Interviewer: The target is a DUF3368 domain-containing protein from an unclassified Candidatus Bathyarchaeota: MIAIPDMQIMILLLKQNQLQLLRLTYDKIIIPTSYISEFSGAKLDTPLLEGWLEIFDPDFEHLMHVDQAESKTGIKLSVSEEACLALALQNKAIVLTEDRENHTVAKLLNLEIEGISQIIIRACKSNKISKETSIKLLREIHNSIAPIITSYINIEEQLVKSL

The starting design is a minibinder of 79 residues: MKKRKWKSGEVTARVLEHMVLPLEAGAPGAIEMVEEAVDRMPPEDGLALLKRIRARGDSPNLRRAYRAVYDAYMAAQAR

Co-folded model of the target and the binder:
């Protein structure tokens, strides 16, 4: 199972020292070359050497399909987000994103989408992380994104407890 | 098996940007991917690509890319 994290997911997981969550949850992670300039320093060297992270750029025909989907929605994604969606089309991969606009374009392209909570819950269901660790991560994500967002955190914690 | 030629309007300015950025970065395989694209695009888009590479700046990666893309463009016109 291949997943393509958007830039926001990558930044969030790196800041939380949780990039290994992707290794535990999916078989392969692919990112476009444009991500490297955004992560100055060697933060990606170990995942690349271990082989579960791969750098790959999409072909231009899939990029044309993403460009067409953007035109239909009136949404303009960043260059990195466009490459992410094109890679997902090319590899039949899951798009990892919390961005509403990225989600809208990805749905028009019939792509599967997962957010950070779904990544954590998937890892928990697969016995890769404990229920206690899963609840801790859900709370940490809440504290790092926005304090208000929700009753969604409580729902996700109850789901984990019921596993 | 030959891949189809792209039609006028399919290669937008944004798609051209997706060609130039990996060339500037010196990404492995980027030149080969763009050489194939040049063979598929209308001549006006190939010229636009060359202008974009030149306008992007002056670096070893961009100089190598310009030469390779120019040669591919000229070869495509000769066919």
């Amino acid at each position: 199972m291949i997943a393509i994290p958007d830039m926001q997911i990558m930044i969030l997981l790196l800041k939380q020292n949780q990039l290994q969550l992707l290794r535990l949850t999916y078989d392969k992670i692919i990112i476009p070359t444009s991500y490297i300039s955004e992560f100055s320093g060697a933060k990606l060297d170990t995942p690349l050497l271990e082989g579960w992270l791969e750098i790959f750029d999409p072909d231009f025909e899939h990029l044309m399909h993403v460009d067409q989907a953007e035109s239909k929605t009136g949404i303009k994604l960043s260059v990195s987000e466009e490459a992410c969606l094109a890679l997902a089309l090319q590899n039949k991969a899951i798009v990892l994103t919390e961005d509403r606009e990225n989600h809208t374009v990805a749905k028009l392209l019939n792509l599967e989408i997962e957010g950070i909570s779904q990544i954590i819950i998937r890892a928990c269901k697969s016995n890769k992380i404990s229920k206690e660790t899963s609840i801790k991560l859900l709370r940490e994500i809440h504290n790092s994104i926005a304090p208000i967002i929700t009753s969604y955190i409580n729902i996700e914690e109850q789901l984990v407890k019921s596993l | 098996m030959k891949k189809r030629k792209w039609k006028s309007g399919e290669v937008t300015a944004r798609v051209l940007e997706h060609m130039v950025l990996p060339l500037e970065a010196g990404a492995p395989g980027a030149i080969e991917m763009v050489e194939e694209a040049v063979d598929r695009m209308p001549p006006e888009d190939g010229l636009a690509l060359l202008k974009r590479i030149r306008a992007r700046g002056d670096s070893p990666n961009l100089r190598r890319a310009y030469r390779a893309v120019y040669d591919a463009y000229m070869a495509a016109q000769a066919r």

Where do they meet?

Designer: All structures and outcomes here are predicted by a model, and none is measured. The site is mostly helical, with the target's hydrophobic F60, L63, M64 and V79 among acidic residues such as E61, D67 and E82. The binder's first helix supplies R14, V15, E17, H18, M19 and L21, helped by W6 and T12 in the preceding loop. Its second helix sets M33, V34 and A37 against target F60 and pairs R40 with target E61.

Interviewer: Each mutant is compared with the incumbent, the best design so far. What does A65→G do in the binder?

Designer: It is predicted to be neutral, so the starting design stays. Neither residue makes a lasting target contact from this spot in the fourth helix. Some packing disappears elsewhere, including binder W6 against target F60, at no apparent cost.

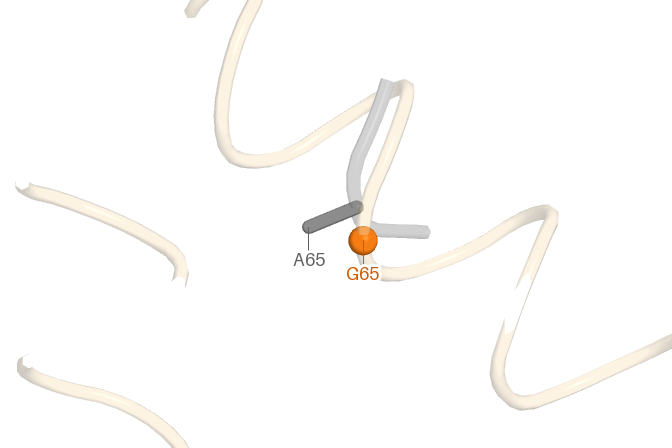
A65→G has no target residue near enough to draw; close-ups show the old side chain in gray, the new one in orange and target residues in blue. Dashes in these pictures mark polar contacts in a single prediction; a bond that most other predictions lack is treated as absent in the text.

Interviewer: What about W6→M?

Designer: That is predicted to be strongly deleterious. The loop tryptophan lies against target F60 and M64, and with methionine the binder has no reliable placement. A thin, flexible chain probably cannot replace the broad ring.

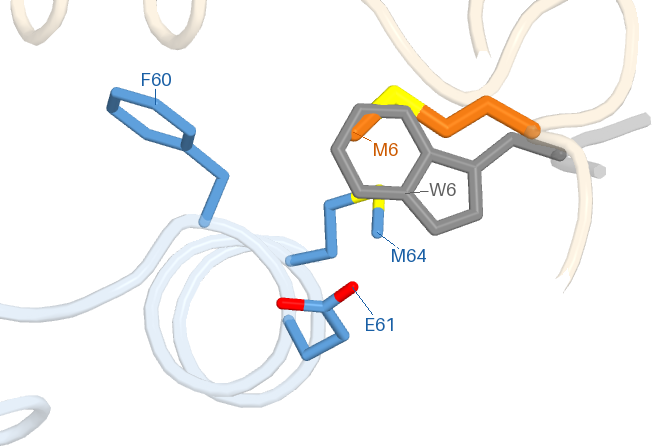
W6→M is shown with target F60, E61 and M64.

Interviewer: And R14→I, in the first helix?

Designer: The prediction is strongly deleterious. Arginine forms a salt bridge with target E82, hydrogen-bonds to the backbone of target L77 and rests on target V79. Isoleucine's side chain can make neither polar interaction, which may be why the modelled complex becomes uncertain.

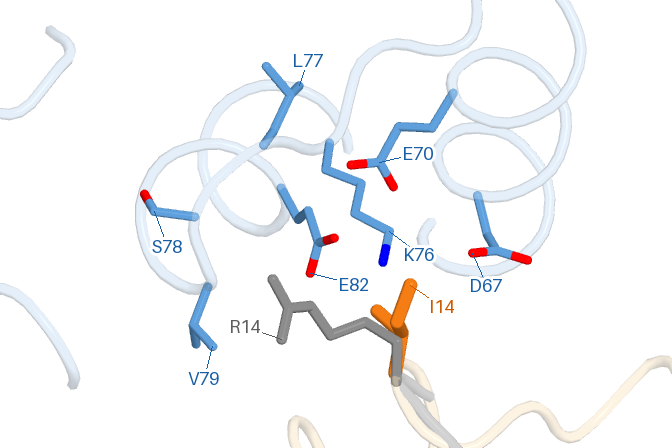
R14→I appears with target residues including L77, V79 and E82.

Interviewer: How does P22→R fare?

Designer: It is predicted to be strongly beneficial and becomes the incumbent. Proline only grazes target D57, whereas arginine lies along target D57, P58 and F60 and hydrogen-bonds to the P58 backbone. Binder E10 also gains contact with target M64, and binder M33 with target D59, while a few other contacts fade. The gain may come from arginine's reach, from removing a proline from the first helix, or both.

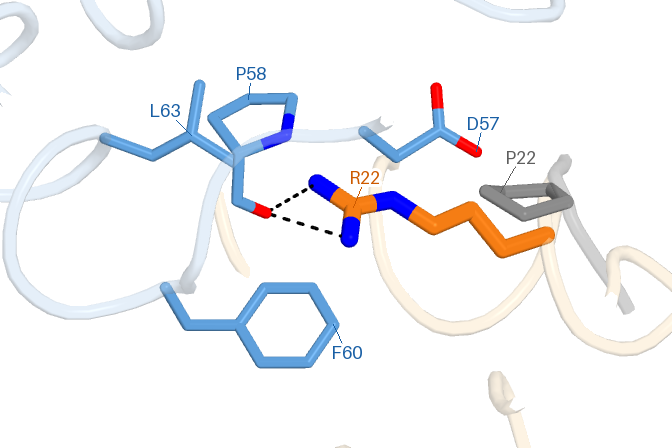
P22→R is shown beside target D57, P58, F60 and L63.

Interviewer: With R22 carried forward, what does E17→F do?

Designer: It comes out as strongly deleterious. This first-helix glutamate now only brushes target V79, and phenylalanine finds no stable partner. Binder R4 loses a salt bridge to target E61, and binder T12 its packing against target D67. The harm may be indirect, since the local contacts explain little.

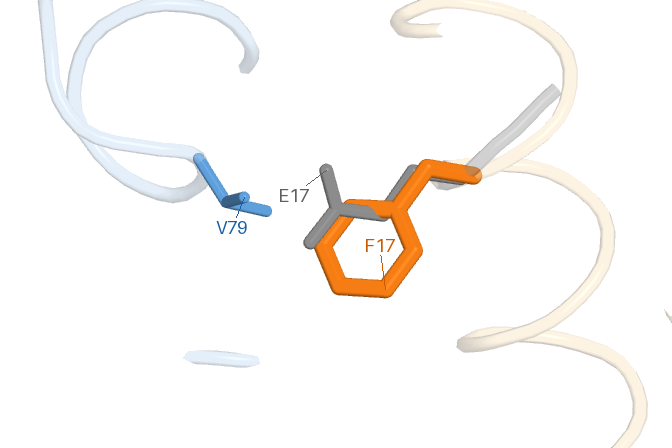
E17→F is drawn with target V79.

Interviewer: What happens with M19→F?

Designer: A strongly deleterious effect is predicted. Methionine reaches from the first helix to target F60, and the mutant has no dependable binding position. Aromatic rings can pack well together, but this space may need a side chain that bends.

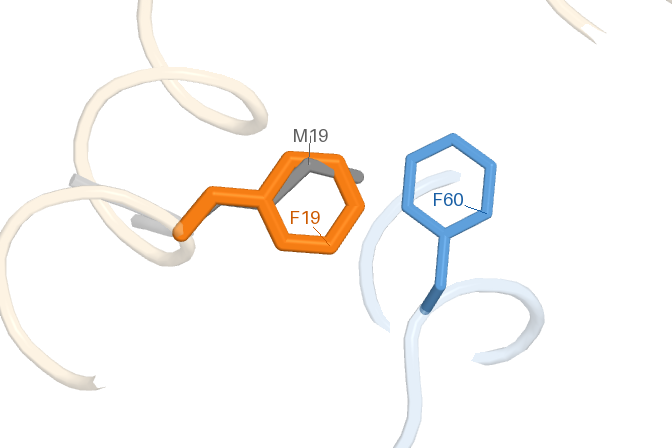
M19→F appears beside target F60.

Interviewer: And M33→F, in the second helix?

Designer: That too is predicted to be strongly deleterious. The incumbent's methionine touches target D59, while phenylalanine leaves the binder's placement in doubt. A rigid ring may crowd this part of the target.

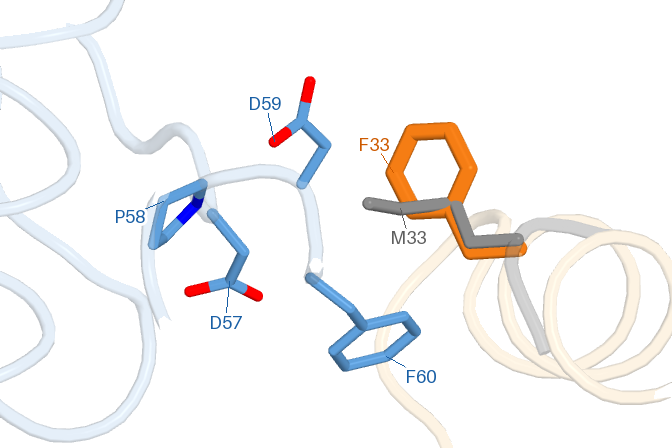
M33→F is shown with target D57, P58, D59 and F60.

Interviewer: What does M19→R give?

Designer: A strongly deleterious prediction. Methionine's contact with target F60 gives way to an uncertain complex. Arginine is flexible, but it is also longer and charged, probably a poor match for this hydrophobic spot.

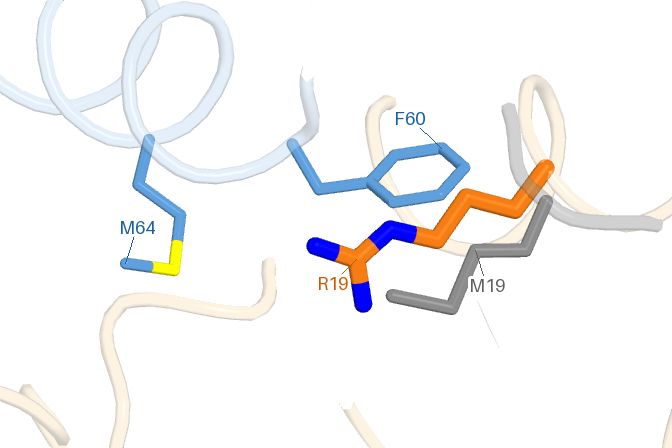
The M19→R mutant is laid onto the earlier design's pose, with target F60 and M64.

Interviewer: How about A37→E?

Designer: It is predicted to be strongly deleterious. This second-helix alanine just reaches target F60, and with glutamate no convincing arrangement emerges. Added bulk could be responsible, as could a negative charge near an acidic site.

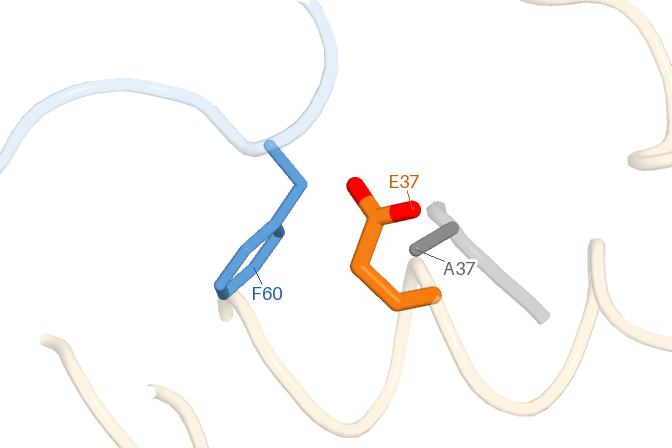
A37→E is drawn next to target F60.

Interviewer: What is the outcome for R22→M?

Designer: Neutral, by prediction, so arginine stays. Methionine keeps contact with target D57 and F60 but gives up the packing and hydrogen bond with target P58. That suggests neither this bond nor the positive charge is essential.

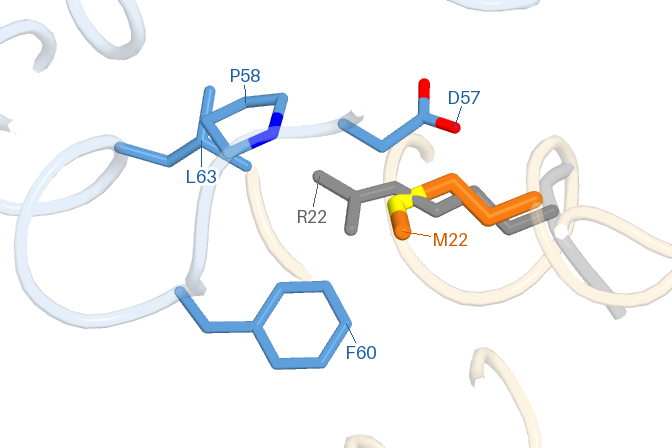
R22→M appears with target D57, P58, F60 and L63.

Interviewer: And M19→W?

Designer: The change is predicted to be strongly deleterious. With tryptophan replacing the methionine against target F60, the binder cannot be placed reliably. Together with phenylalanine and arginine, this points to a space suited to a slender, uncharged side chain.

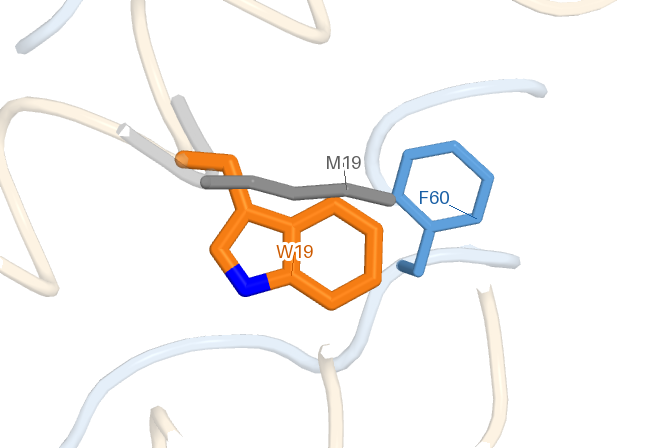
M19→W is shown alongside target F60.

Interviewer: What does R14→I do now that the binder carries R22?

Designer: It remains strongly deleterious in the prediction. Isoleucine touches target D67, but arginine's links to target L77, V79 and E82 are gone. The gain at binder position 22 apparently cannot make up for that anchor.

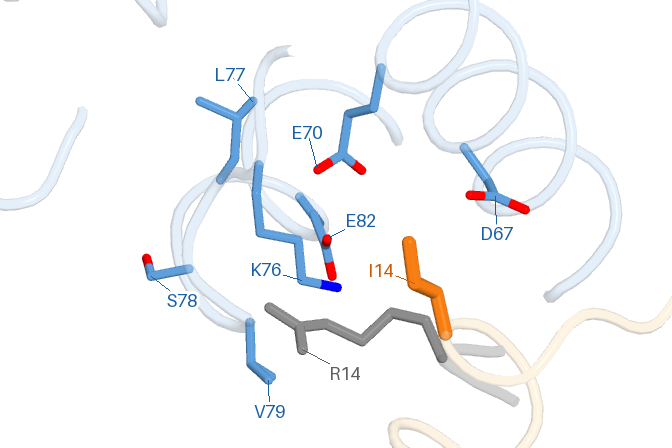
R14→I is drawn with target residues including D67, L77, V79 and E82.

Interviewer: How does V15→Y turn out?

Designer: It is predicted to be strongly deleterious. Valine sits in the first helix against target M64, and tyrosine leaves no trustworthy model of the complex. Its large ring probably does not fit between the helices.

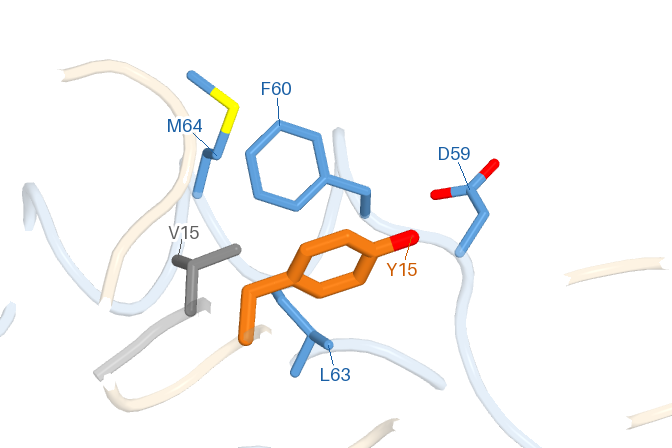
V15→Y appears among target D59, F60, L63 and M64.

Interviewer: What about A37→L?

Designer: Here too the prediction is strongly deleterious. Alanine's light touch on target F60 gives way to an unresolved placement. Since hydrophobic leucine fares like charged glutamate, size is the likelier problem. A slight contact need not mean there is room to fill.

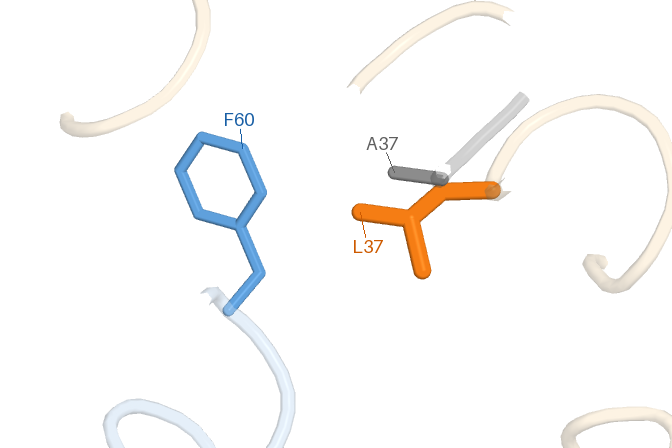
A37→L is shown with target F60.

Interviewer: And L21→Q, in the first helix?

Designer: A strongly deleterious result is predicted. Both residues contact target V79, and binder R14 even gains a salt bridge to target E70, so the contacts alone do not explain it. A polar amide may simply cover valine less favorably than leucine does.

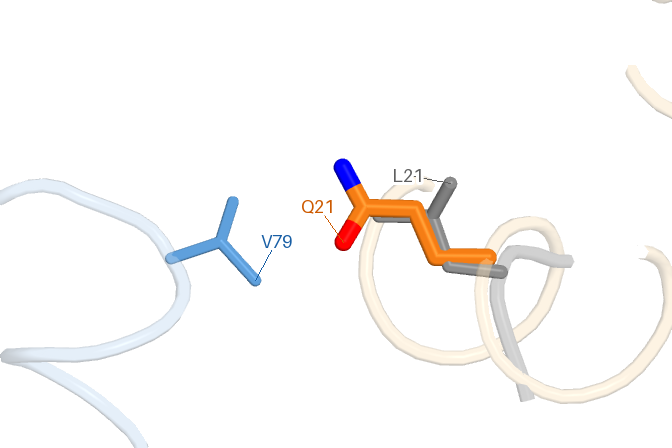
L21→Q is drawn beside target V79.

Interviewer: What does M33→D do?

Designer: It is predicted to be neutral, and the incumbent keeps methionine. Packing against target D59 is lost, and aspartate only skims target F60. That packing therefore seems dispensable, which fits the idea that phenylalanine's trouble here is bulk.

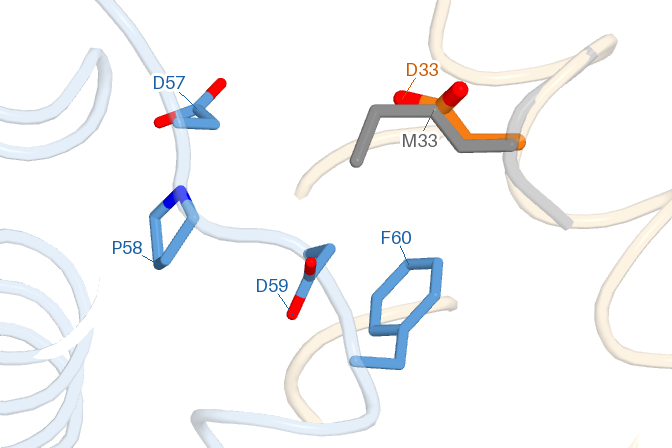
M33→D appears with target D57, P58, D59 and F60.

Interviewer: How does R22→F compare?

Designer: It comes out as strongly deleterious. Phenylalanine still meets target D57, P58 and F60, but the backbone hydrogen bond is lost, as is binder R4's salt bridge to target E61. The neutral methionine mutant loses both too, so the ring's rigid shape is a more plausible cause.

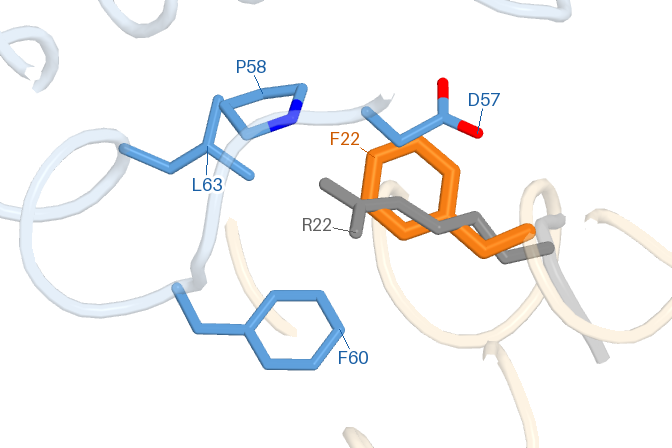
R22→F is shown near target D57, P58, F60 and L63.

Interviewer: And V15→I?

Designer: That is predicted to be beneficial, and it becomes the incumbent. Isoleucine keeps valine's contact with target M64 and also reaches target L63. One extra carbon appears to fill hydrophobic space that cannot take a tyrosine.

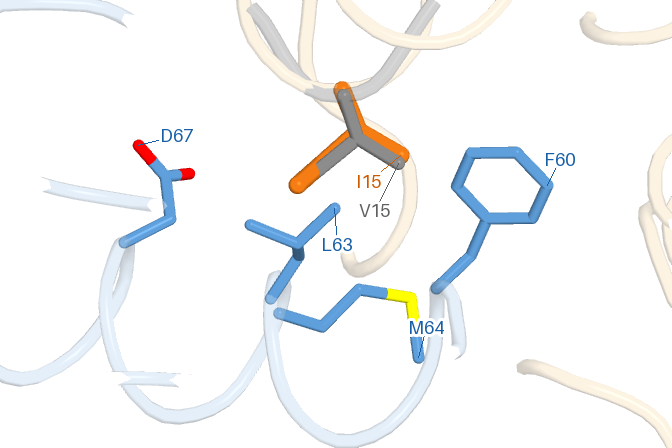
V15→I is drawn with target F60, L63, M64 and D67.

Interviewer: Which design is best overall?

Designer: The one carrying P22→R and V15→I: MKKRKWKSGEVTARILEHMVLRLEAGAPGAIEMVEEAVDRMPPEDGLALLKRIRARGDSPNLRRAYRAVYDAYMAAQAR

It is predicted to be far better than the start, and its interface is modelled with confidence.

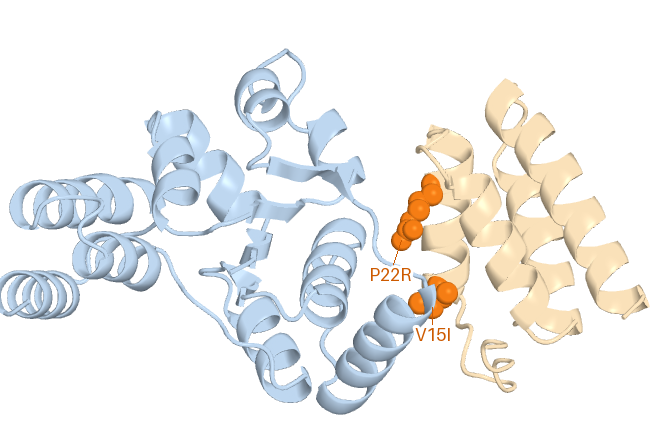
The whole final complex shows the target in pale blue and the binder in pale orange, with the changed side chains, I15 and R22, as orange spheres.

Interviewer: So what does this target want from a binder?

Designer: The predictions favor closely fitted hydrophobic side chains on the binder's first helix: I15 against target L63 and M64, M19 against target F60, and L21 against target V79. They also favor the broad ring of binder W6 near target M64, and a long, flexible residue at binder position 22, arginine or methionine, beside target D57 and F60.

Among polar contacts, they favor keeping binder R14 paired with target E82. Binder H18 also hydrogen-bonds to that glutamate, binder T12 bonds to target D67, and binder R40 pairs with target E61, though no mutant tests those three.

They weigh against aromatic replacements at binder positions 15, 17, 19, 22 and 33, larger residues at 37, and polar ones such as arginine at 19 or glutamine at 21. Around target F60 especially, fit appears to matter more than added hydrophobic bulk.